# A nanobody interface on a STAS/SEC14 domain

The nanobody covered a largely hydrophobic surface of a STAS/SEC14 domain-containing protein from Cytophagales, where helices, strands and loops brought aromatic and aliphatic side chains together among polar groups. All structures were modelled, and all effects on binding were predicted from them rather than measured.

Target sequence: MNRIYLESNTAQVSYNPQEGFFRLTIKKFIKDEDFKEVLQRVMKWFSEHESTKILNDFRNFKGVSPALQEWVTKTYYPNMVKGGLKQAALVLNNDVFAKVSGKKVKSEVDMMFLYKAFPSIEEAEGWLAQTSKY

Starting nanobody: QVQLVESGGGLVQPGGSLRLSCVASGFTLSAYYANWFRQAPGKEREFVAGVNLGGSITYYADSVKGRFTVSRDDAKNTVYLQMNSLKPEDTGVYYCKRDGLLGIDLLWGQGTQVTVSS

Predicted complex (target, then binder):
Amino acid sequence: MNRIYLESNTAQVSYNPQEGFFRLTIKKFIKDEDFKEVLQRVMKWFSEHESTKILNDFRNFKGVSPALQEWVTKTYYPNMVKGGLKQAALVLNNDVFAKVSGKKVKSEVDMMFLYKAFPSIEEAEGWLAQTSKY
Amino acid sequence: QVQLVESGGGLVQPGGSLRLSCVASGFTLSAYYANWFRQAPGKEREFVAGVNLGGSITYYADSVKGRFTVSRDDAKNTVYLQMNSLKPEDTGVYYCKRDGLLGIDLLWGQGTQVTVSS
């Protein structure tokens, strides 16, 4: 059964012990300050938990400023790794996924943890489950 | 090869202007966020200006609003930064960055030096 850590009009954070990963859902437009606060709470809960995996359901995510996106890569992700993060899935709607699934380049984020985008929840869940067999 | 190459930096006096270019190779830049960042010696890299996926929305740091203009030319696979009314505090290495979203397919250019000095 899922454990709900946060439920709001814009976001949900949950953990399912059977699946073994956190789930962060962004439901609609979220302003920078609110998104940052959600991620700060996720960092805390993730560091206190046994999980190494997170599914980001961002199919309805409308984006945030480039400055906040830099904070995510420079601060959020490194702290998640310190908290045990090994693997993160990013689920996007089909149109956004098609645009960002271009030519791969190994980036500084790819050196921190396994990070992959998907066009569906089912594919992301399958990918997160397969790596647990190691 | 997949890369971003910045150019157009240099030495300029306060009040002057420069135009930076960032040319993308090996991929279509308009499929990504295309952003300018800068870093002064001993400081953290900071956001300057950028365009979202598809190029319809532009963003500016408060410190450059009204002085800097970001634009893109999809036919040339290039993003530009027009910098007017330059100040000594604008000095730094200017980097072009592509981002698919939240670090997916992230790529940085090598940077171009901008120095604003008497």

Numbering ran sequentially along each chain, not by an antibody scheme. Each step mutated the working design, the best nanobody up to that point.

## CDR3 and the surrounding contacts

The first step changed G to F at position 103 and I to V at position 104. In CDR3, the glycine had grazed target T73, S107, V109 and Y115, while the isoleucine lay against target L90, Y115 and K116. For this pair, predicted binding was much lower. No reliable pose emerged, possibly because the added ring lacked room beside binder L102.

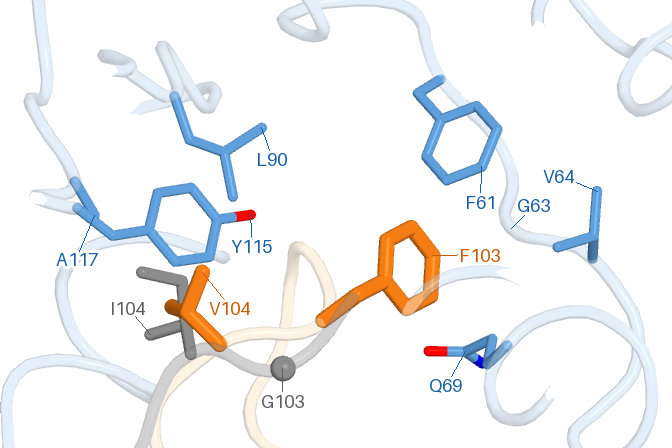
Mutations G103F and I104V overlaid on the earlier pose near target F61, Q69 and Y115, with old side chains gray, new ones orange and target residues blue. Each close-up shows one of several predicted models, with close polar atoms joined by dashes; only those that persist from model to model count as bonds in the text.

The next step combined Y to R at position 59, which had rested on target S65 and P66, with L to A at position 106, which had met target S107 and E108. The predicted consequence was greatly weakened binding. The complex could not be modelled confidently, and both mutations plausibly sacrificed packing surface.

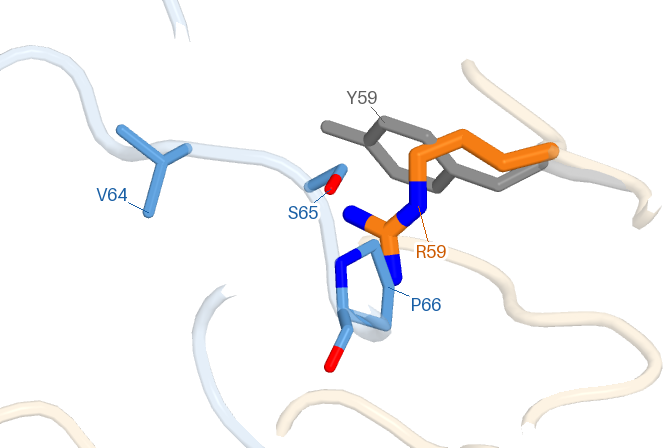
Mutation Y59R overlaid on the earlier pose beside target V64, S65 and P66.

Mutating K to Y at position 97 and D to G at position 99 altered a salt-bridge partner of target E70 and a residue that brushed target Q69. When it came to these mutations, modelled binding got far worse. The pose was uncertain, but losing the charge pair or loosening CDR3 could have contributed.

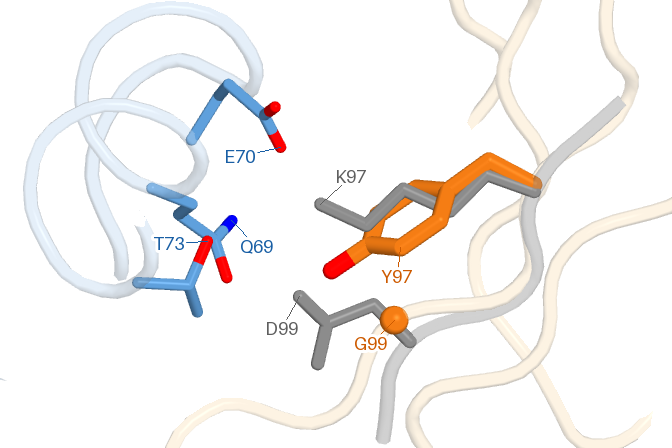
Mutations K97Y and D99G overlaid on the earlier pose near target Q69, E70 and T73.

A to I at position 31, at the edge of target K99, accompanied L to V at position 106, against target S107 and E108. Introducing them lowered the predicted affinity. No dependable contacts could be assigned, though valine may have lacked leucine's reach.

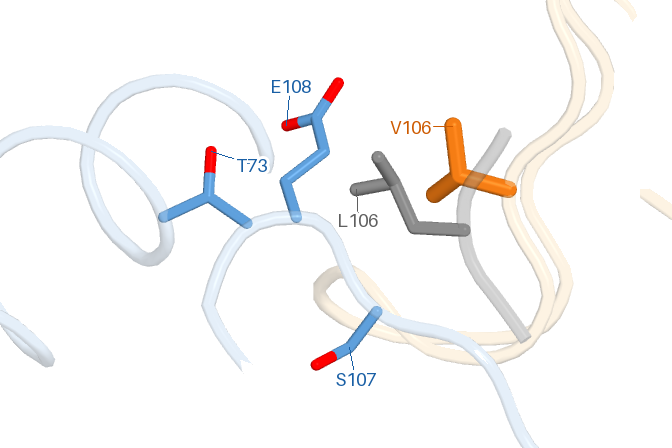
Mutation L106V beside target T73, S107 and E108.

L to Q at position 101 came with L to F at position 102. Both leucines had touched target F61, and the second also contacted target F35, F58, Q69 and V72. Scoring the pair suggested poorer binding. With the pose unresolved, one could only infer that glutamine was too polar, or phenylalanine too bulky, for this pocket.

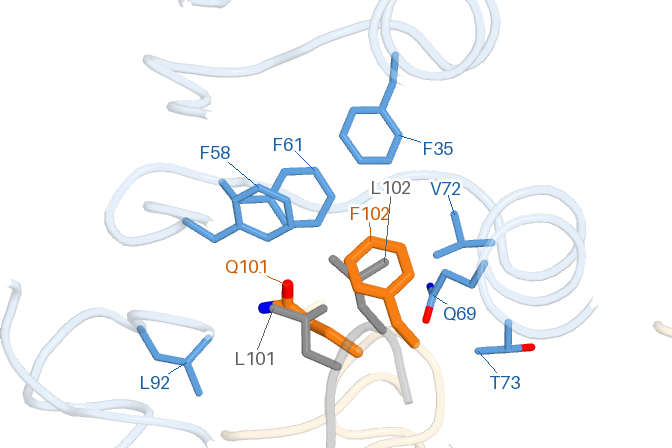
Mutations L101Q and L102F among target F35, F58 and F61.

Another step made A to N at position 31, near target K99, and L to F at position 106, which had leaned on target S107 and E108. For this combination, computed binding was lower, and no clear pose formed. Every replacement of binder L106 had accompanied a loss, suggesting a preference for leucine's shape, although none was tested alone.

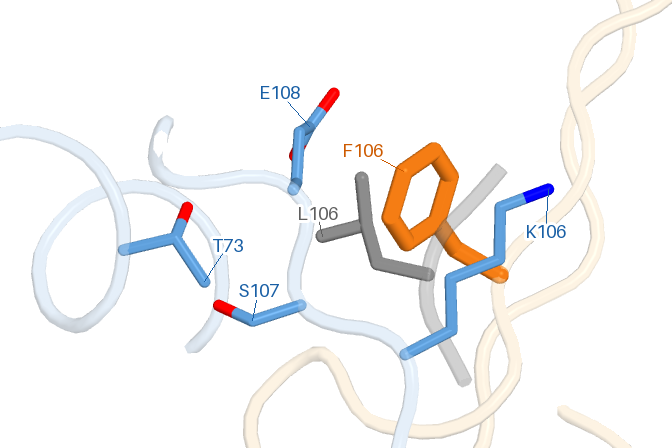
Mutation L106F near target K106, S107 and E108.

D to T at position 99, which had skimmed target Q69, was paired with I to Y at position 104, which had contacted target L90, Y115 and K116. The expected consequence was weakened binding. The geometry was unreliable, so crowding by tyrosine remained a conjecture. The starting sequence was still the working design.

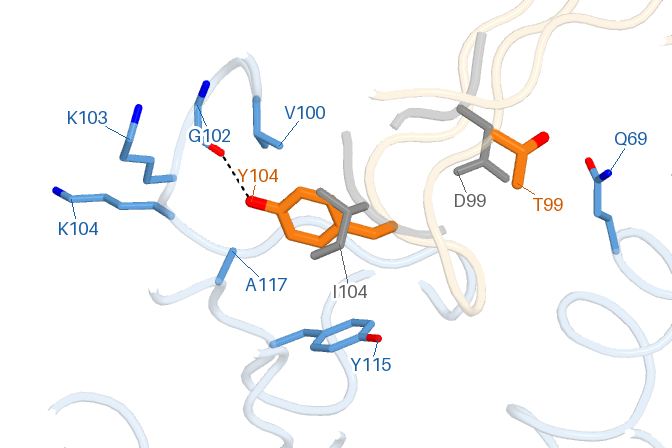
Mutations D99T and I104Y with target Q69, V100 and Y115.

## The aromatic pocket and its rim

The following step changed L to D at position 102 and G to F at position 103. The leucine had occupied the pocket of target F35, F58, F61, Q69 and V72, whereas the glycine had only glancing contacts. When it came to this pair, predicted binding got much better, and the variant became the working design.

The pose shifted. Binder F103 took over contacts with target F35, F61, Q69 and V72, reached target V64, and made a backbone hydrogen bond to target T73. Binder D102 lay against target L90 and Y115, hydrogen-bonding to the latter and keeping a backbone bond to target Y77. CDR1 gained contacts with target K99 and K103, while binder I104 left target L90. Since the same phenylalanine had fared poorly alongside binder L102 and V104, the two mutations probably cooperated, with aspartate finding a polar partner and vacating the pocket for its neighbour.

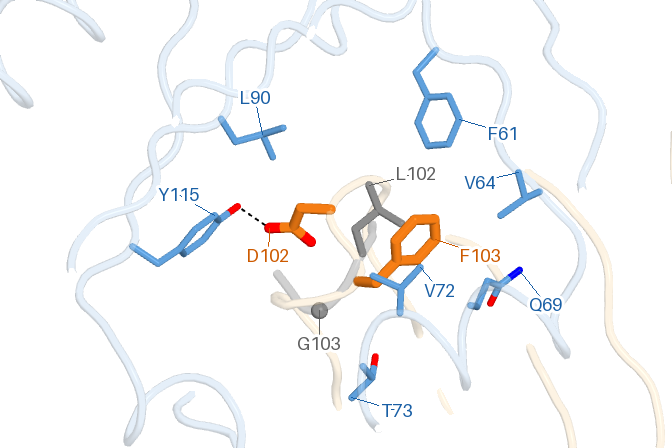
Mutations L102D and G103F among target F61, V72, L90 and Y115.

Next came Y to D at position 33 and Y to F at position 59. The first tyrosine had contacted target G63 and Q69 and hydrogen-bonded to the target V64 backbone, while the second covered target S65 and P66. Introducing these mutations lowered the modelled affinity. Binder D33 hydrogen-bonded to target Q69, binder F59 settled on target V64 and S65, and the salt bridge from binder K97 to target E70 disappeared. New CDR2 contacts with target K62 and F29 apparently did not offset the losses.

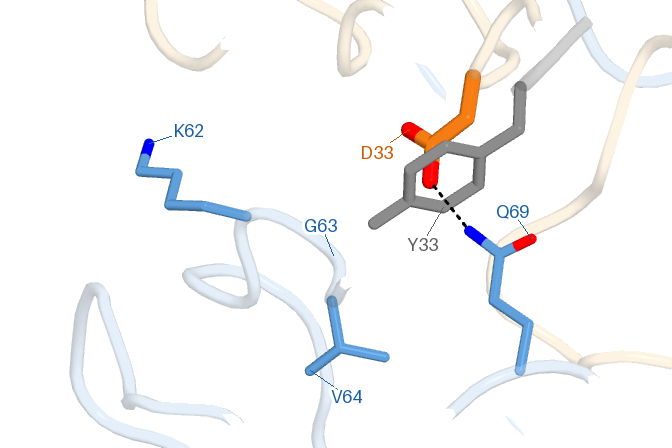
Mutation Y33D beside target G63, V64 and Q69.

R to L at position 98 replaced a residue hydrogen-bonded to the target K103 backbone, and D to N at position 99 replaced one in light contact with target Q69. Scoring them suggested far poorer binding. Binder L98 found no stable partner, N99 still only grazed the target, and binder L101 lost target F61. The missing hydrogen bond or a disturbed loop may have been responsible.

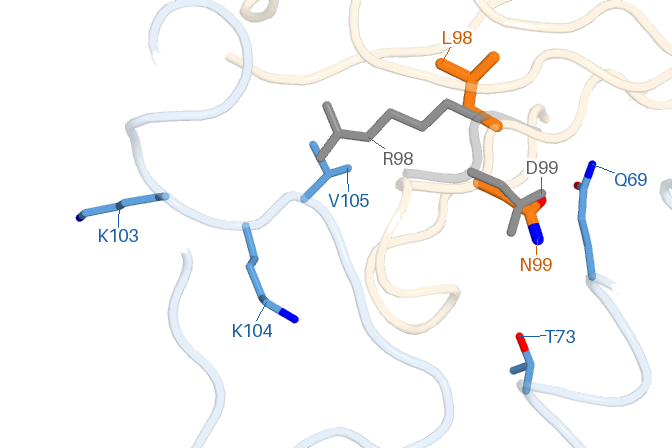
Mutations R98L and D99N near target Q69, K103 and V105.

I to S at position 57, which had no persistent target contact, was combined with F to I at position 103, the pocket's occupant. For these mutations, predicted binding was higher, and both entered the working design. Binder S57 remained unengaged, while I103 contacted target Q69 and V72. Binder T28 and N52 gained hydrogen bonds to the backbones of target K99 and K62, respectively, and binder L101 reached target F58, although CDR1 lost contacts with target K103. The smaller isoleucine may have let neighbouring loops settle, but its contribution was not separated from the serine's.

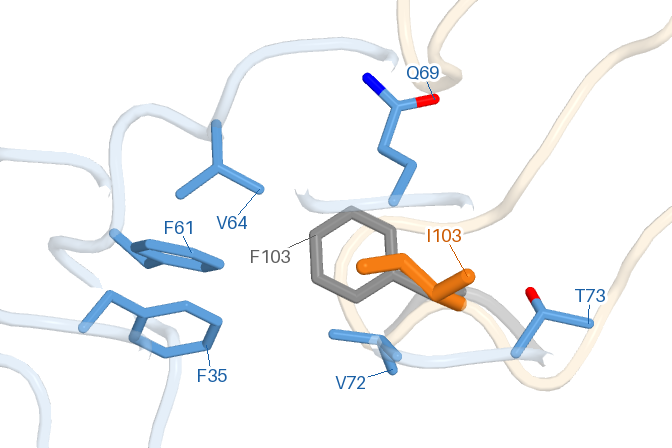
Mutation F103I among target F61, V64, Q69 and V72.

## The target's flanking loops

Y to I at position 59 removed a ring lying on target S65 and P66, while R to W at position 98 replaced a residue now only brushing target V105. The computed consequence was severely weakened binding. No trustworthy pose explained it, although every step that replaced either residue had fared worse.

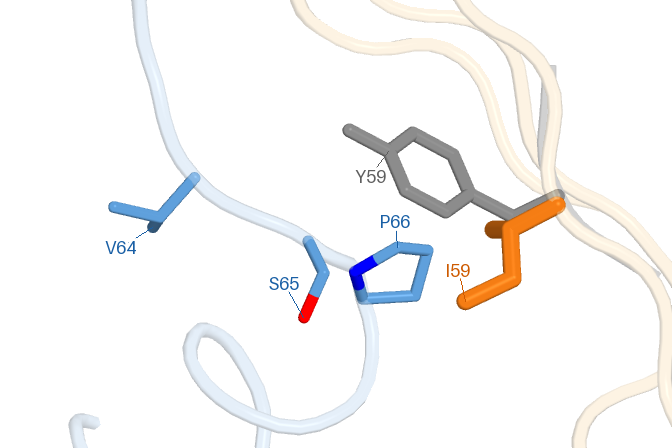
Mutation Y59I overlaid on the earlier pose beside target V64, S65 and P66.

S to V at position 30, marginally touching target K99, accompanied N to G at position 52, which had hydrogen-bonded to the target K62 backbone. When it came to this variant, predicted binding got much worse. Its placement was uncertain, but glycine's inability to supply a side-chain hydrogen bond offered one explanation.

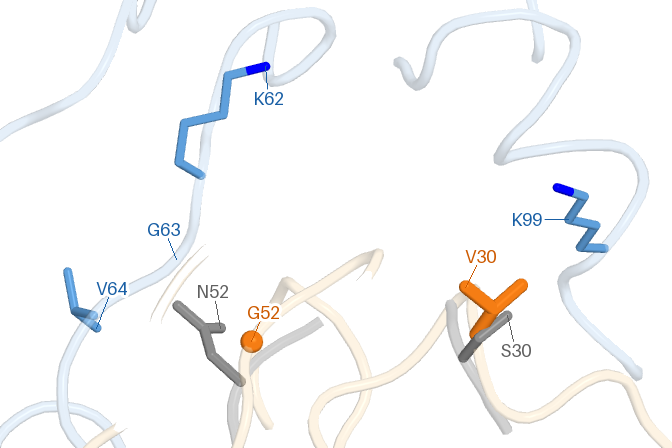
Mutations S30V and N52G near target K62 and K99.

Y to M at position 32 was made with L to A at position 101. The tyrosine had contacted target V100 and bonded to the target S101 backbone, and the leucine had nestled among target F58, F61 and L92. Introducing the pair sharply lowered the expected affinity. No convincing complex resulted, perhaps because methionine lacked the hydroxyl and alanine left a hydrophobic gap.

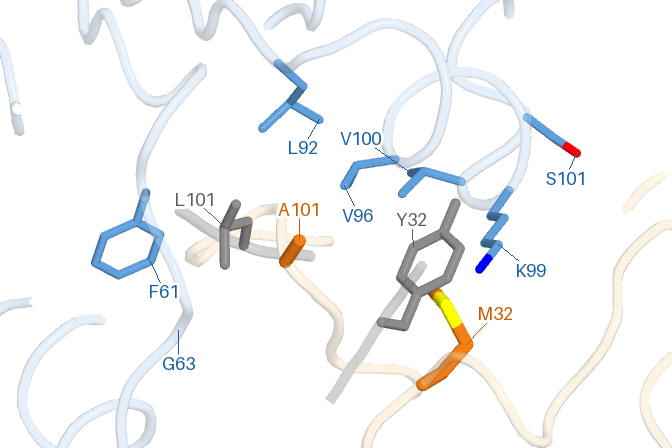
Mutations Y32M and L101A with target F61, L92, V100 and S101.

## The CDR3 tip and the adjoining helix

L to F at position 101, against target F58, F61 and L92, was coupled with D to N at position 102, which had hydrogen-bonded to target Y77 and Y115. Scoring this pair suggested much poorer binding. Without a credible pose, crowding by the ring could not be distinguished from loss of the charge.

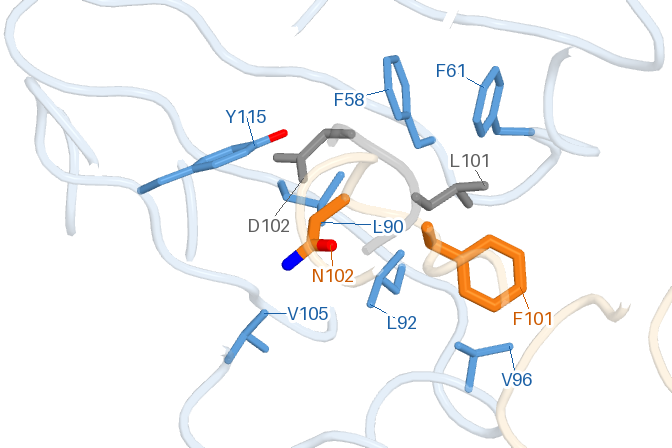
Mutations L101F and D102N among target F58, F61, L92 and Y115.

D to L at position 102 and I to G at position 103 restored the starting residues, replacing the partner of target Y115 and the side chain against target Q69 and V72. For this reversion, predicted binding was far lower. The pose shifted, binder L102 returned to the aromatic pocket, and G103 made only faint contacts. Binder F37 and K97 regained target E70, but binder T28 lost target K99. Binder S57 was still present, which implied that the design's advantage depended on the pair at 102 and 103.

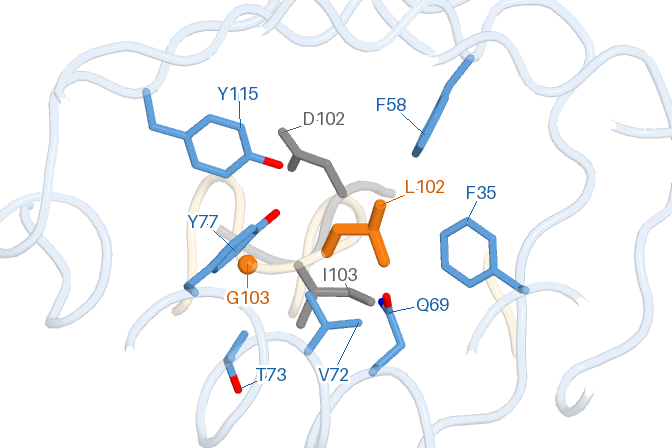
Mutations D102L and I103G among target F35, F58, V72 and Y115.

N to R at position 35 replaced a residue touching target P66 and hydrogen-bonded to target Q69, while L to Q at position 101 altered the contact with target F58, F61 and L92. The predicted consequence was greatly weakened binding. The pose was indeterminate, but arginine may have crowded the helix, and glutamine probably suited the nonpolar patch poorly.

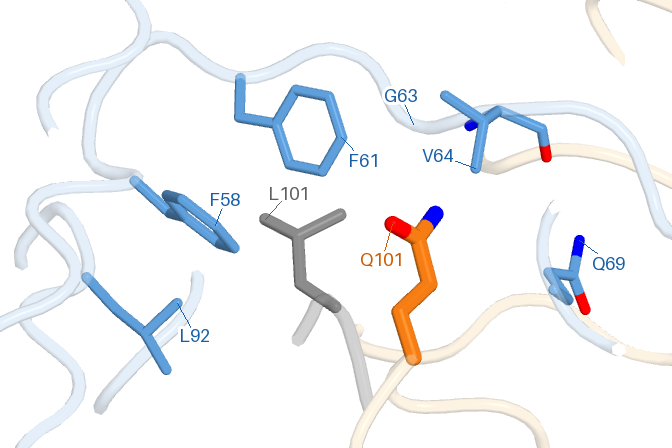
Mutation L101Q overlaid on the earlier pose near target F58, F61 and L92.

## The interface as a whole

The best design carried I to S at position 57, L to D at position 102 and G to I at position 103. Its interface was modelled confidently, and its predicted binding was far better than the starting nanobody's.

Final sequence: QVQLVESGGGLVQPGGSLRLSCVASGFTLSAYYANWFRQAPGKEREFVAGVNLGGSSTYYADSVKGRFTVSRDDAKNTVYLQMNSLKPEDTGVYYCKRDGLDIIDLLWGQGTQVTVSS

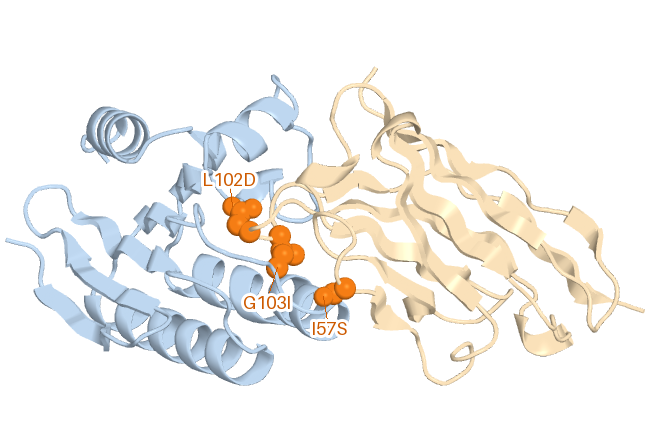
The final complex, with the target pale blue, the binder pale orange and side chains differing from the start as orange spheres.

The predictions favored a hydrophobic CDR3 tip interrupted by aspartate: leucine at 101 against target F58, F61 and L92, aspartate at 102 bonded to target Y115, and a nonpolar side chain such as isoleucine at 103 against target Q69 and V72. Aliphatic binder residues I104 and L106 extended this surface toward target F113 and E108. Around it, the predictions favored tyrosines at binder positions 32, 33 and 59 for packing, asparagines at 35 and 52 for hydrogen bonds, and retention of arginine at 98.

They disfavored variants with polar, small or aromatic replacements at 101, a bulky residue at 103 while leucine remained at 102, or substitutions at 104 and 106. Because mutations came in pairs, these preferences were firmer for combinations than for any single position.